# Nanobody variants against a Bacteroidales KOW domain-containing protein

Target, a KOW domain-containing protein from Bacteroidales: MIDIHKSYWFAVKTQKEFEAEKLLAEECDEVFLPKEKVELSSGVMRIRPIIPRLLFIRQTPVKVLEIEERGRSLTDRMVPLWVYRYEKGGNIQPITDEEIRLVKLLTASDTTKCEVYGKSDFKKGQHVRITGGPFAGYTGHVQRIKKNKHVVVELTGLCAIALPFIHPDLLQPI

Starting nanobody, numbered sequentially along the chain: DVQLVESGGGLVQPGGSLRLSCAASESINIDALIAWYRQGPGEQRELVAVIQDNGLALYADSVKGRFTISRDNAKNMVYLLMSNLRPEDTAVYYCNRRPLSPWGQGTQVTVSS

Co-folded model of the target and the binder:
Amino acid sequence: MIDIHKSYWFAVKTQKEFEAEKLLAEECDEVFLPKEKVELSSGVMRIRPIIPRLLFIRQTPVKVLEIEERGRSLTDRMVPLWVYRYEKGGNIQPITDEEIRLVKLLTASDTTKCEVYGKSDFKKGQHVRITGGPFAGYTGHVQRIKKNKHVVVELTGLCAIALPFIHPDLLQPI
Amino acid sequence: DVQLVESGGGLVQPGGSLRLSCAASESINIDALIAWYRQGPGEQRELVAVIQDNGLALYADSVKGRFTISRDNAKNMVYLLMSNLRPEDTAVYYCNRRPLSPWGQGTQVTVSS
């Protein structure tokens, strides 16, 4: 339940992720755009968003709605952007601190290779808890993606994250 | 700029109800966030409730379940229905838009036995 006086994390959709990050940094308590370095076929390294068209901001609900309105109307130095909601026409939905910590973990280590997928209607497999390694304590579902099984952690309504291989001895059915 | 005029304040007993009105000089419908604020004696002005262009509302925890913000776009009106009033609700109440316009005069609500 949202307290109008508290700051929360919100997911923001925009096609101008880097420009939004810069503008929102002036108005929000925090801004977090998950980024990765990738090597192009030319050998050139480039920075890109890990989750396309998505970044996270921490701010009060009223300020977030005000920012969204400016982005929708293209007024007052803002780019087109929308705050995530579970359903069209619904109220804005905060992202939990635990969910944000997971996304930050994904970007904190170059050796942690996770695949990010949009919202999916795939069948969920066995619900498990991870008991060891950098993802210990998180829960998810075992899913087959391509030809491999992964633990998939869902950011509800936003995306699903297929974690890198986790040895089955580190998975506890729940 | 939209000019907003508050009215409907008064003296009520604890447990009573009061409906505040916020009249707009222009249409405030599809793109406007309208909010109610209050300022008690010796206090800073604080946000009480906000209503979005789609009619969805958010409230301060101190008024949840007791206050209801609503809008009537055809009449260019926003309302704050206050129920089960308490002495700590005593304040000057203001409506404003987001981003903020200059403050109006407000309307005094006094809850006293």
């Amino acid at each position: 339940m949202i307290d109008i006086h508290k700051s929360y994390w919100f997911a923001v959709k925009t096609q101008k992720e880097f420009e939004a990050e810069k503008l929102l940094a002036e108005e929000c308590d925090e801004v977090f755009l998950p980024k990765e370095k990738v090597e192009l076929s030319s050998g050139v390294m480039r920075i890109r968003p890990i989750i396309p068209r998505l970044l996270f901001i921490r701010q009060t609900p009223v300020k977030v709605l005000e920012i969204e309105e400016r982005g929708r109307s293209l007024t007052d130095r803002m780019v087109p952007l929308w705050v995530y909601r579970y359903e069209k026409g619904g109220n804005i939905q905060p992202i939990t601190d635990e969910e944000i910590r997971l996304v930050k973990l994904l970007t904190a280590s170059d050796t942690t290779k996770c695949e990010v997928y949009g919202k999916s209607d795939f069948k969920k497999g066995q619900h498990v808890r991870i008991t060891g390694g950098p993802f210990a304590g998180y829960t998810g579902h075992v899913q087959r993606i391509k030809k491999n099984k992964h633990v998939v952690v869902e950011l509800t309504g936003l995306c699903a994250i297929a974690l890198p291989f986790i040895h089955p001895d580190l998975l506890q059915p729940i | 700029d939209v000019q907003l005029v508050e009215s409907g304040g008064g003296l009520v007993q604890p447990g009573g109800s009061l409906r505040l009105s916020c009249a707009a000089s222009e249409s405030i419908n599809i793109d406007a966030l309208i909010a109610w604020y209050r300022q008690g004696p010796g206090e800073q002005r604080e946000l009480v409730a906000v209503i979005q262009d789609n009619g969805l509302a958010l409230y301060a925890d101190s008024v949840k379940g007791r206050f209801t913000i609503s809008r009537d776009n055809a009449k260019n009106m926003v309302y704050l229905l206050m129920s089960n009033l308490r002495p700590e609700d005593t304040a000057v109440y203001y409506c404003n838009r987001r981003p903020l316009s200059p403050w109006g005069q407000g309307t005094q609500v006094t809850v006293s036995s």

All structures, and all gains or losses in binding, were computed rather than measured.

## CDR1 and CDR2 against the target's helix and loops

The first variant combined L33F and N54P. Binder L33 in CDR1 had packed against target L65 and E66, and binder N54 in CDR2 had hydrogen-bonded to the backbone of target G89. When introduced together, the edits were predicted to impair binding severely, and the starting design remained the parent sequence. No reliable pose emerged. Phenylalanine may have crowded the helix, or proline may have distorted CDR2.

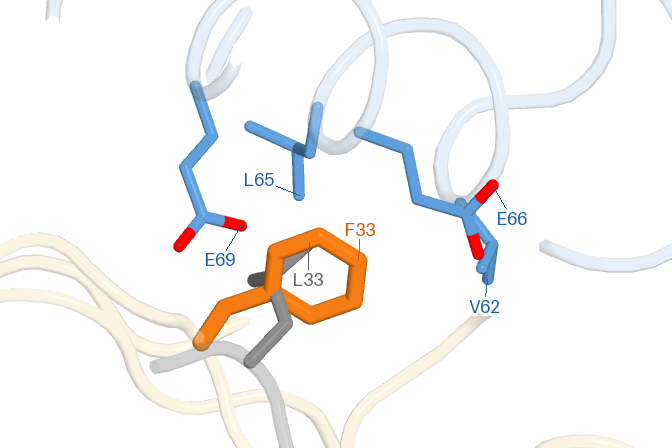
L33F beside target V62, L65, E66 and E69, with the old side chain gray, the new one orange and target residues blue. The close-ups each come from a single predicted structure, whose polar contacts are dashed; the text goes by what most predictions agree on, which may be fewer bonds.

D53S, N54W and L56E came next, all in CDR2. Binder D53 had formed a salt bridge with target R72, N54 had bonded to target G89, and L56 had rested on target G90 and N91. For this variant, the predicted affinity improved, and it became the parent sequence. The pose shifted: binder S53 hydrogen-bonded to target E69 through both backbone and side chain, W54 lay against target E68, E69 and R72, and E56 formed a salt bridge with target R85. A broad ring covering long side chains, flanked by matched polar partners, plausibly suited this charged surface, though no edit was tested alone.

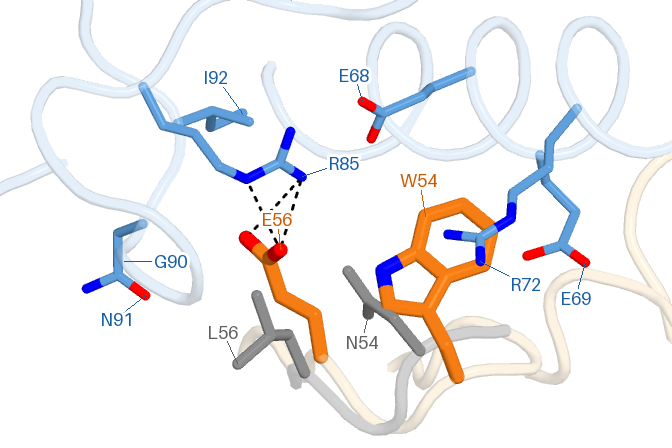
L56E and N54W near target E68, E69, R72 and R85, with the earlier binder overlaid on the variant's pose.

## The surface around target V62 and E66

In CDR3, R98Y was paired with L100R. Binder R98 had packed against target V62 and E66 and formed a salt bridge with the latter, while L100 had made no lasting contact. The pair was expected to strengthen the complex, and both edits were carried forward. Binder Y98 covered target V62, K63 and E66, R100 found no stable partner, and the backbone of binder A32 gained a hydrogen bond to target E69. Ring packing may have outweighed the lost salt bridge, but a contribution from R100 could not be excluded.

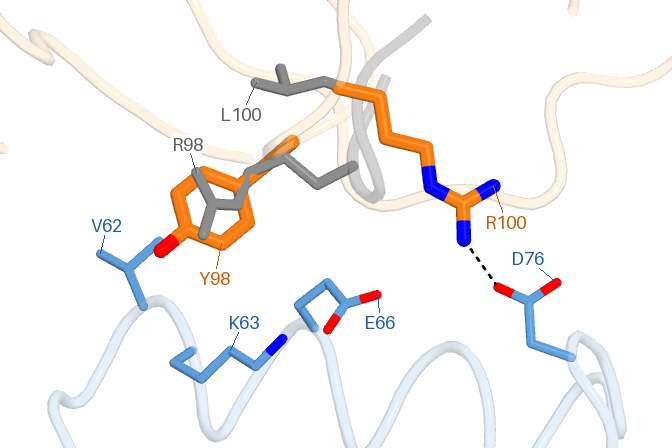
R98Y and L100R with target V62, K63, E66 and D76.

L33M, V50F and L58N were then combined. Binder L33 had touched target L65 and E66, V50 had sat against target V62, and L58 had packed on target P61 and L65. In this binder, the edits greatly impaired predicted binding and were dropped. The complex could not be modelled with confidence. Extra bulk and a polar amide may both have fitted this hydrophobic patch poorly.

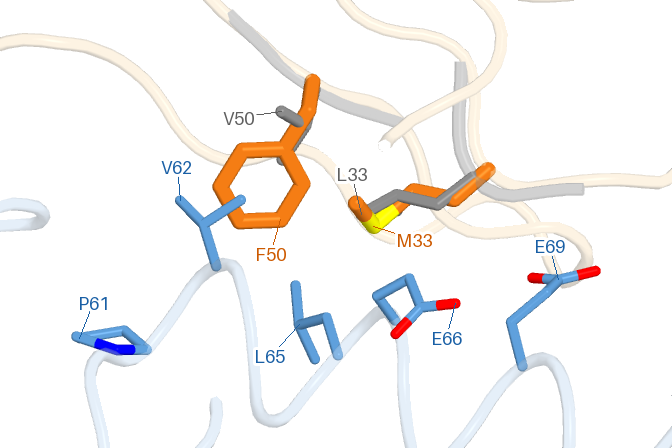
L33M and V50F near target P61, V62, L65 and E66, with the variant overlaid on the parent's pose.

L33I alone changed the branching of the binder side chain that lay against target L65 and E66. For the L33I variant, the computed affinity declined, so leucine stayed. Isoleucine kept those contacts and added target E69, so the contacts did not explain the loss. Branching closer to the backbone may have made the fit less comfortable.

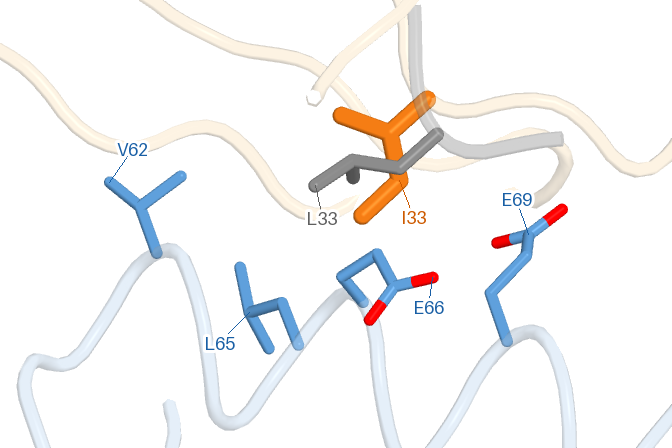
L33I beside target V62, L65, E66 and E69.

The next variant carried Y59R and Y98A. Binder Y59 in CDR2 had only grazed target I4, whereas Y98 had covered target V62, K63 and E66. These edits were expected to weaken the complex, and neither was kept. Binder R59 remained marginal, A98 scarcely reached target E66, and binder P99 lost its packing on that residue too. Removing the ring at 98 was the likelier cause, although it was not isolated.

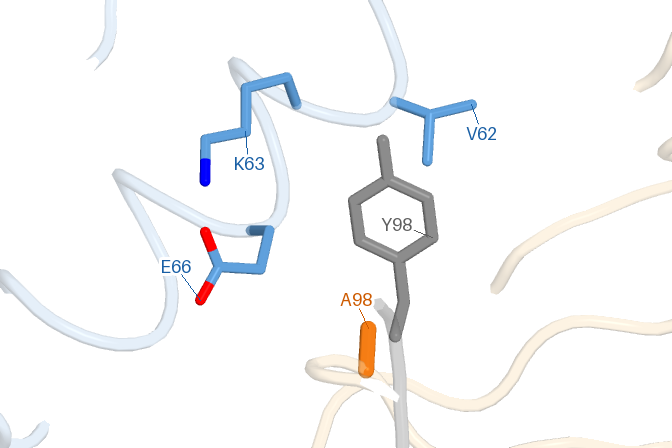
Y98A beside target V62, K63 and E66.

## Around target E69

D31E lengthened an acidic CDR1 residue that had lightly brushed target E69 and S73. When introduced into this binder, it had essentially no effect on predicted binding, and the parent sequence was retained. Binder E31 still only skimmed target E69, suggesting that a longer side chain of the same charge mattered little at this edge.

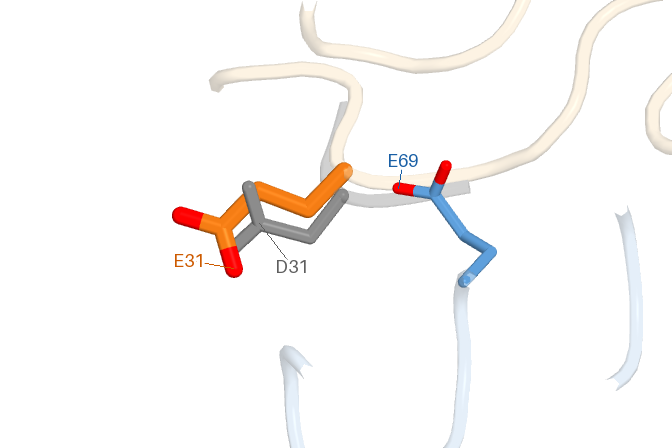
D31E beside target E69.

A32G, L33I and S53G were made together. The backbone of binder A32 and both the backbone and side chain of S53 had hydrogen-bonded to target E69, while L33 had packed on target L65 and E66. The variant's modelled affinity fell sharply, and it was set aside. Binder I33 kept that packing, but neither glycine held a contact, and binder W54 came away from target E68 and E69. Loosened loops and the missing serine hydroxyl probably added to the cost already seen with L33I.

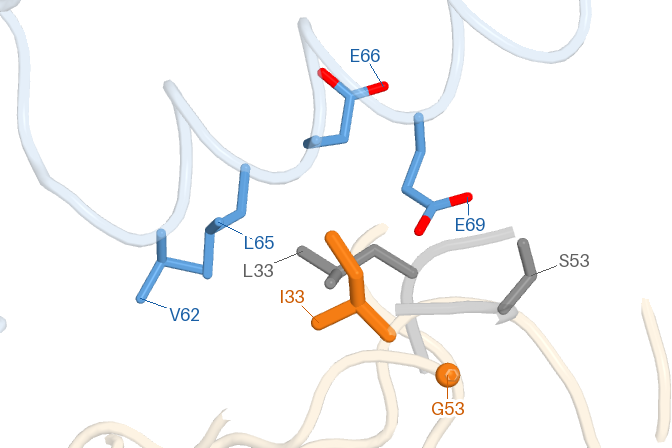
L33I and S53G with target V62, L65, E66 and E69.

Q52E was coupled with R100E. Binder Q52 in CDR2 had packed on target L65 and hydrogen-bonded to its backbone and to target E68, while R100 had lacked a steady partner. The two edits were expected to weaken the complex greatly and were discarded. Binder E52 formed a salt bridge with target R72 but sat close to the like-charged target E69, and binder W54 lost its packing on target E68 and E69. Binder E100 made no stable contact. Repulsion from the acidic helix was a plausible cause, to which either edit could have contributed.

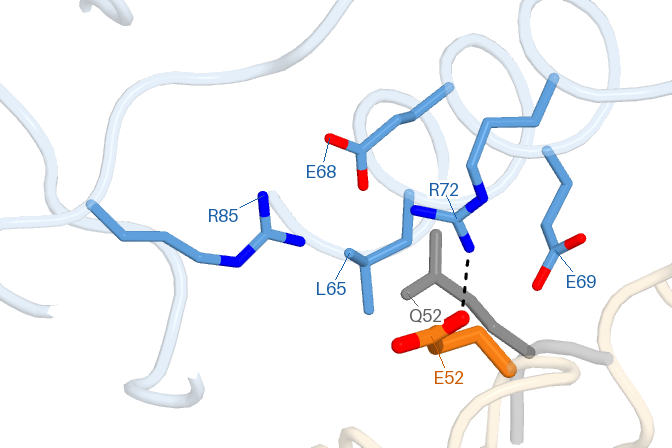
Q52E among target L65, E68, E69, R72 and R85.

S53Y and Y98L followed. Binder S53 had been hydrogen-bonded to target E69, and Y98 had spanned target V62, K63 and E66. Once introduced, the edits were predicted to impair binding heavily, so the parent sequence stood. No dependable pose was obtained. Tyrosine may have been too large for the serine's place, and leucine may have been a poor substitute for a flat ring.

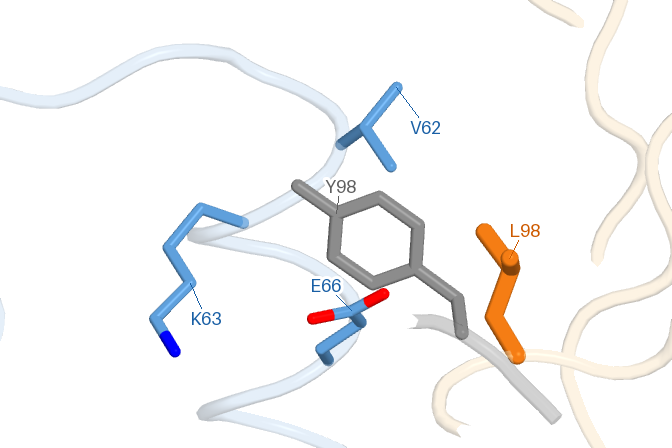
Y98L beside target V62, K63 and E66.

A32P altered the CDR1 residue whose backbone had hydrogen-bonded to target E69. For the A32P variant, the predicted affinity declined, and alanine was retained. Binder P32 made only glancing contact with target E69. Proline has no amide hydrogen to donate and restricts the backbone, and either property could have hurt this loop.

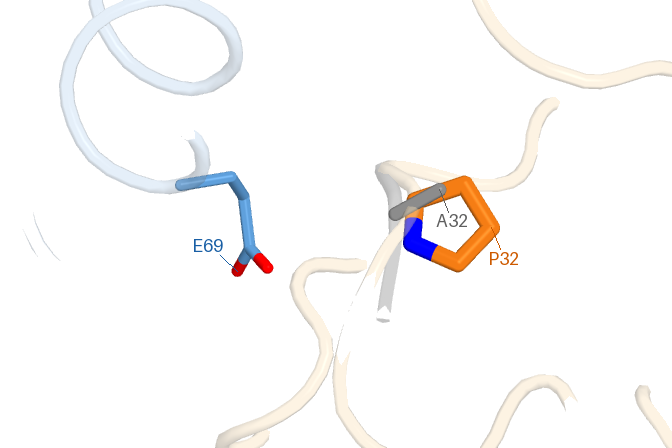
A32P beside target E69.

Another variant joined D31Y with S53P. Binder D31 had lain at the fringe of target E69 and S73, and S53 had hydrogen-bonded to target E69. The combination was expected to leave the complex much weaker and was not adopted. It yielded no trustworthy pose. Proline at 53 removed both the hydroxyl and the backbone amide hydrogen, a likely cost, but the bulky tyrosine at 31 may also have interfered.

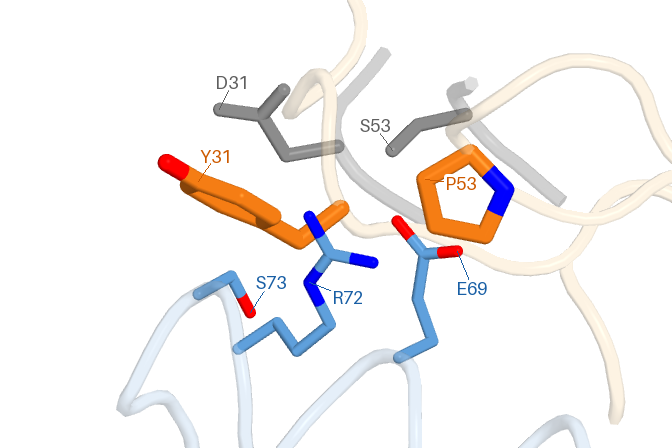
D31Y and S53P near target E69, R72 and S73, with the variant overlaid on the parent's pose.

## CDR2 beside target L65

Q52A shortened the binder glutamine that had packed on target L65 and hydrogen-bonded to its backbone and to target E68. In this binder, Q52A improved predicted binding, and the variant became the parent sequence. Binder A52 hardly touched target E69, binder E56 gained packing on target N91, and binder A32 lost its hydrogen bond to target E69. These contacts did not readily explain the gain. A small residue may have relieved crowding or avoided the cost of burying a polar amide.

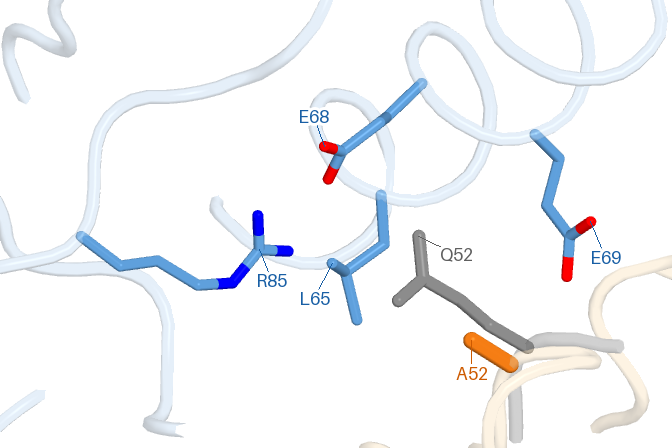
Q52A among target L65, E68, E69 and R85.

A52S added a hydroxyl to the binder alanine that had just reached target E69. The variant's computed affinity held roughly steady, and alanine stayed. Binder S52 was similarly peripheral, while binder L33 gained packing on target E69 and binder E56 on target L65. Small size seemed to matter more here than polarity.

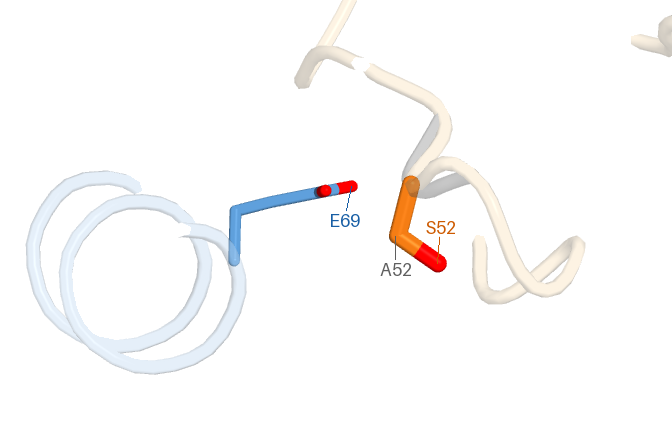
A52S beside target E69.

L58M replaced the CDR2 leucine that had packed against target P61, V62 and L65. It was expected to leave the complex about as stable as before, so the parent sequence was kept. Binder M58 preserved those contacts and extended to target I4 and I92. Its wider reach may have been offset by the cost of ordering a more flexible side chain.

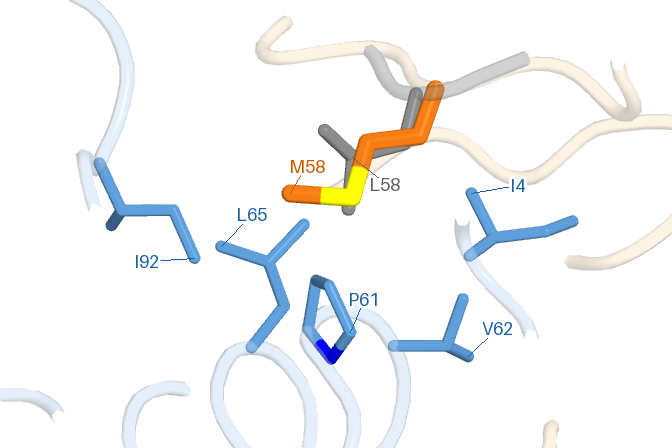
L58M among target I4, P61, V62, L65 and I92.

## The whole interface

The best design carried Q52A, D53S, N54W, L56E, R98Y and L100R. It had a confidently modelled interface and was predicted to bind far better than the starting nanobody.

Final sequence: DVQLVESGGGLVQPGGSLRLSCAASESINIDALIAWYRQGPGEQRELVAVIASWGEALYADSVKGRFTISRDNAKNMVYLLMSNLRPEDTAVYYCNRYPRSPWGQGTQVTVSS

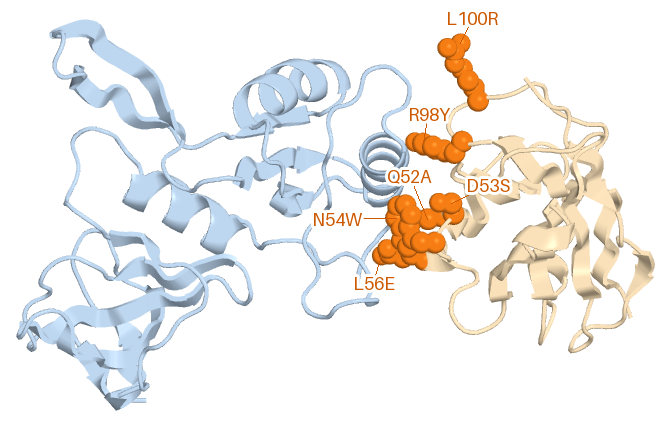
The final complex, with the target pale blue, the binder pale orange and side chains that differ from the start as orange spheres.

The predictions favored aliphatic side chains over the hydrophobic patch formed by target I4, P61, V62 and L65, supplied by binder L33, L47, V50 and L58. Leucine was preferred to isoleucine at 33, while methionine served about equally well at 58.

On the charged parts of the helix, the favored designs laid aromatic rings across the target's side chains: binder W54 over target E68, E69 and R72, and binder Y98 over target V62, K63 and E66. Binder S53 supplied hydrogen bonds to target E69, and binder E56 paired with target R85. All four arrived in combined edits, so their separate contributions remained uncertain. Binder position 52 was best kept small, as alanine or serine.

The predictions argued against proline at binder position 32 and, less directly because the edits were grouped, against replacing S53 or Y98, putting proline at 54, adding bulk at 33 or 50, making 58 polar, or placing acidic residues at 52 and 100.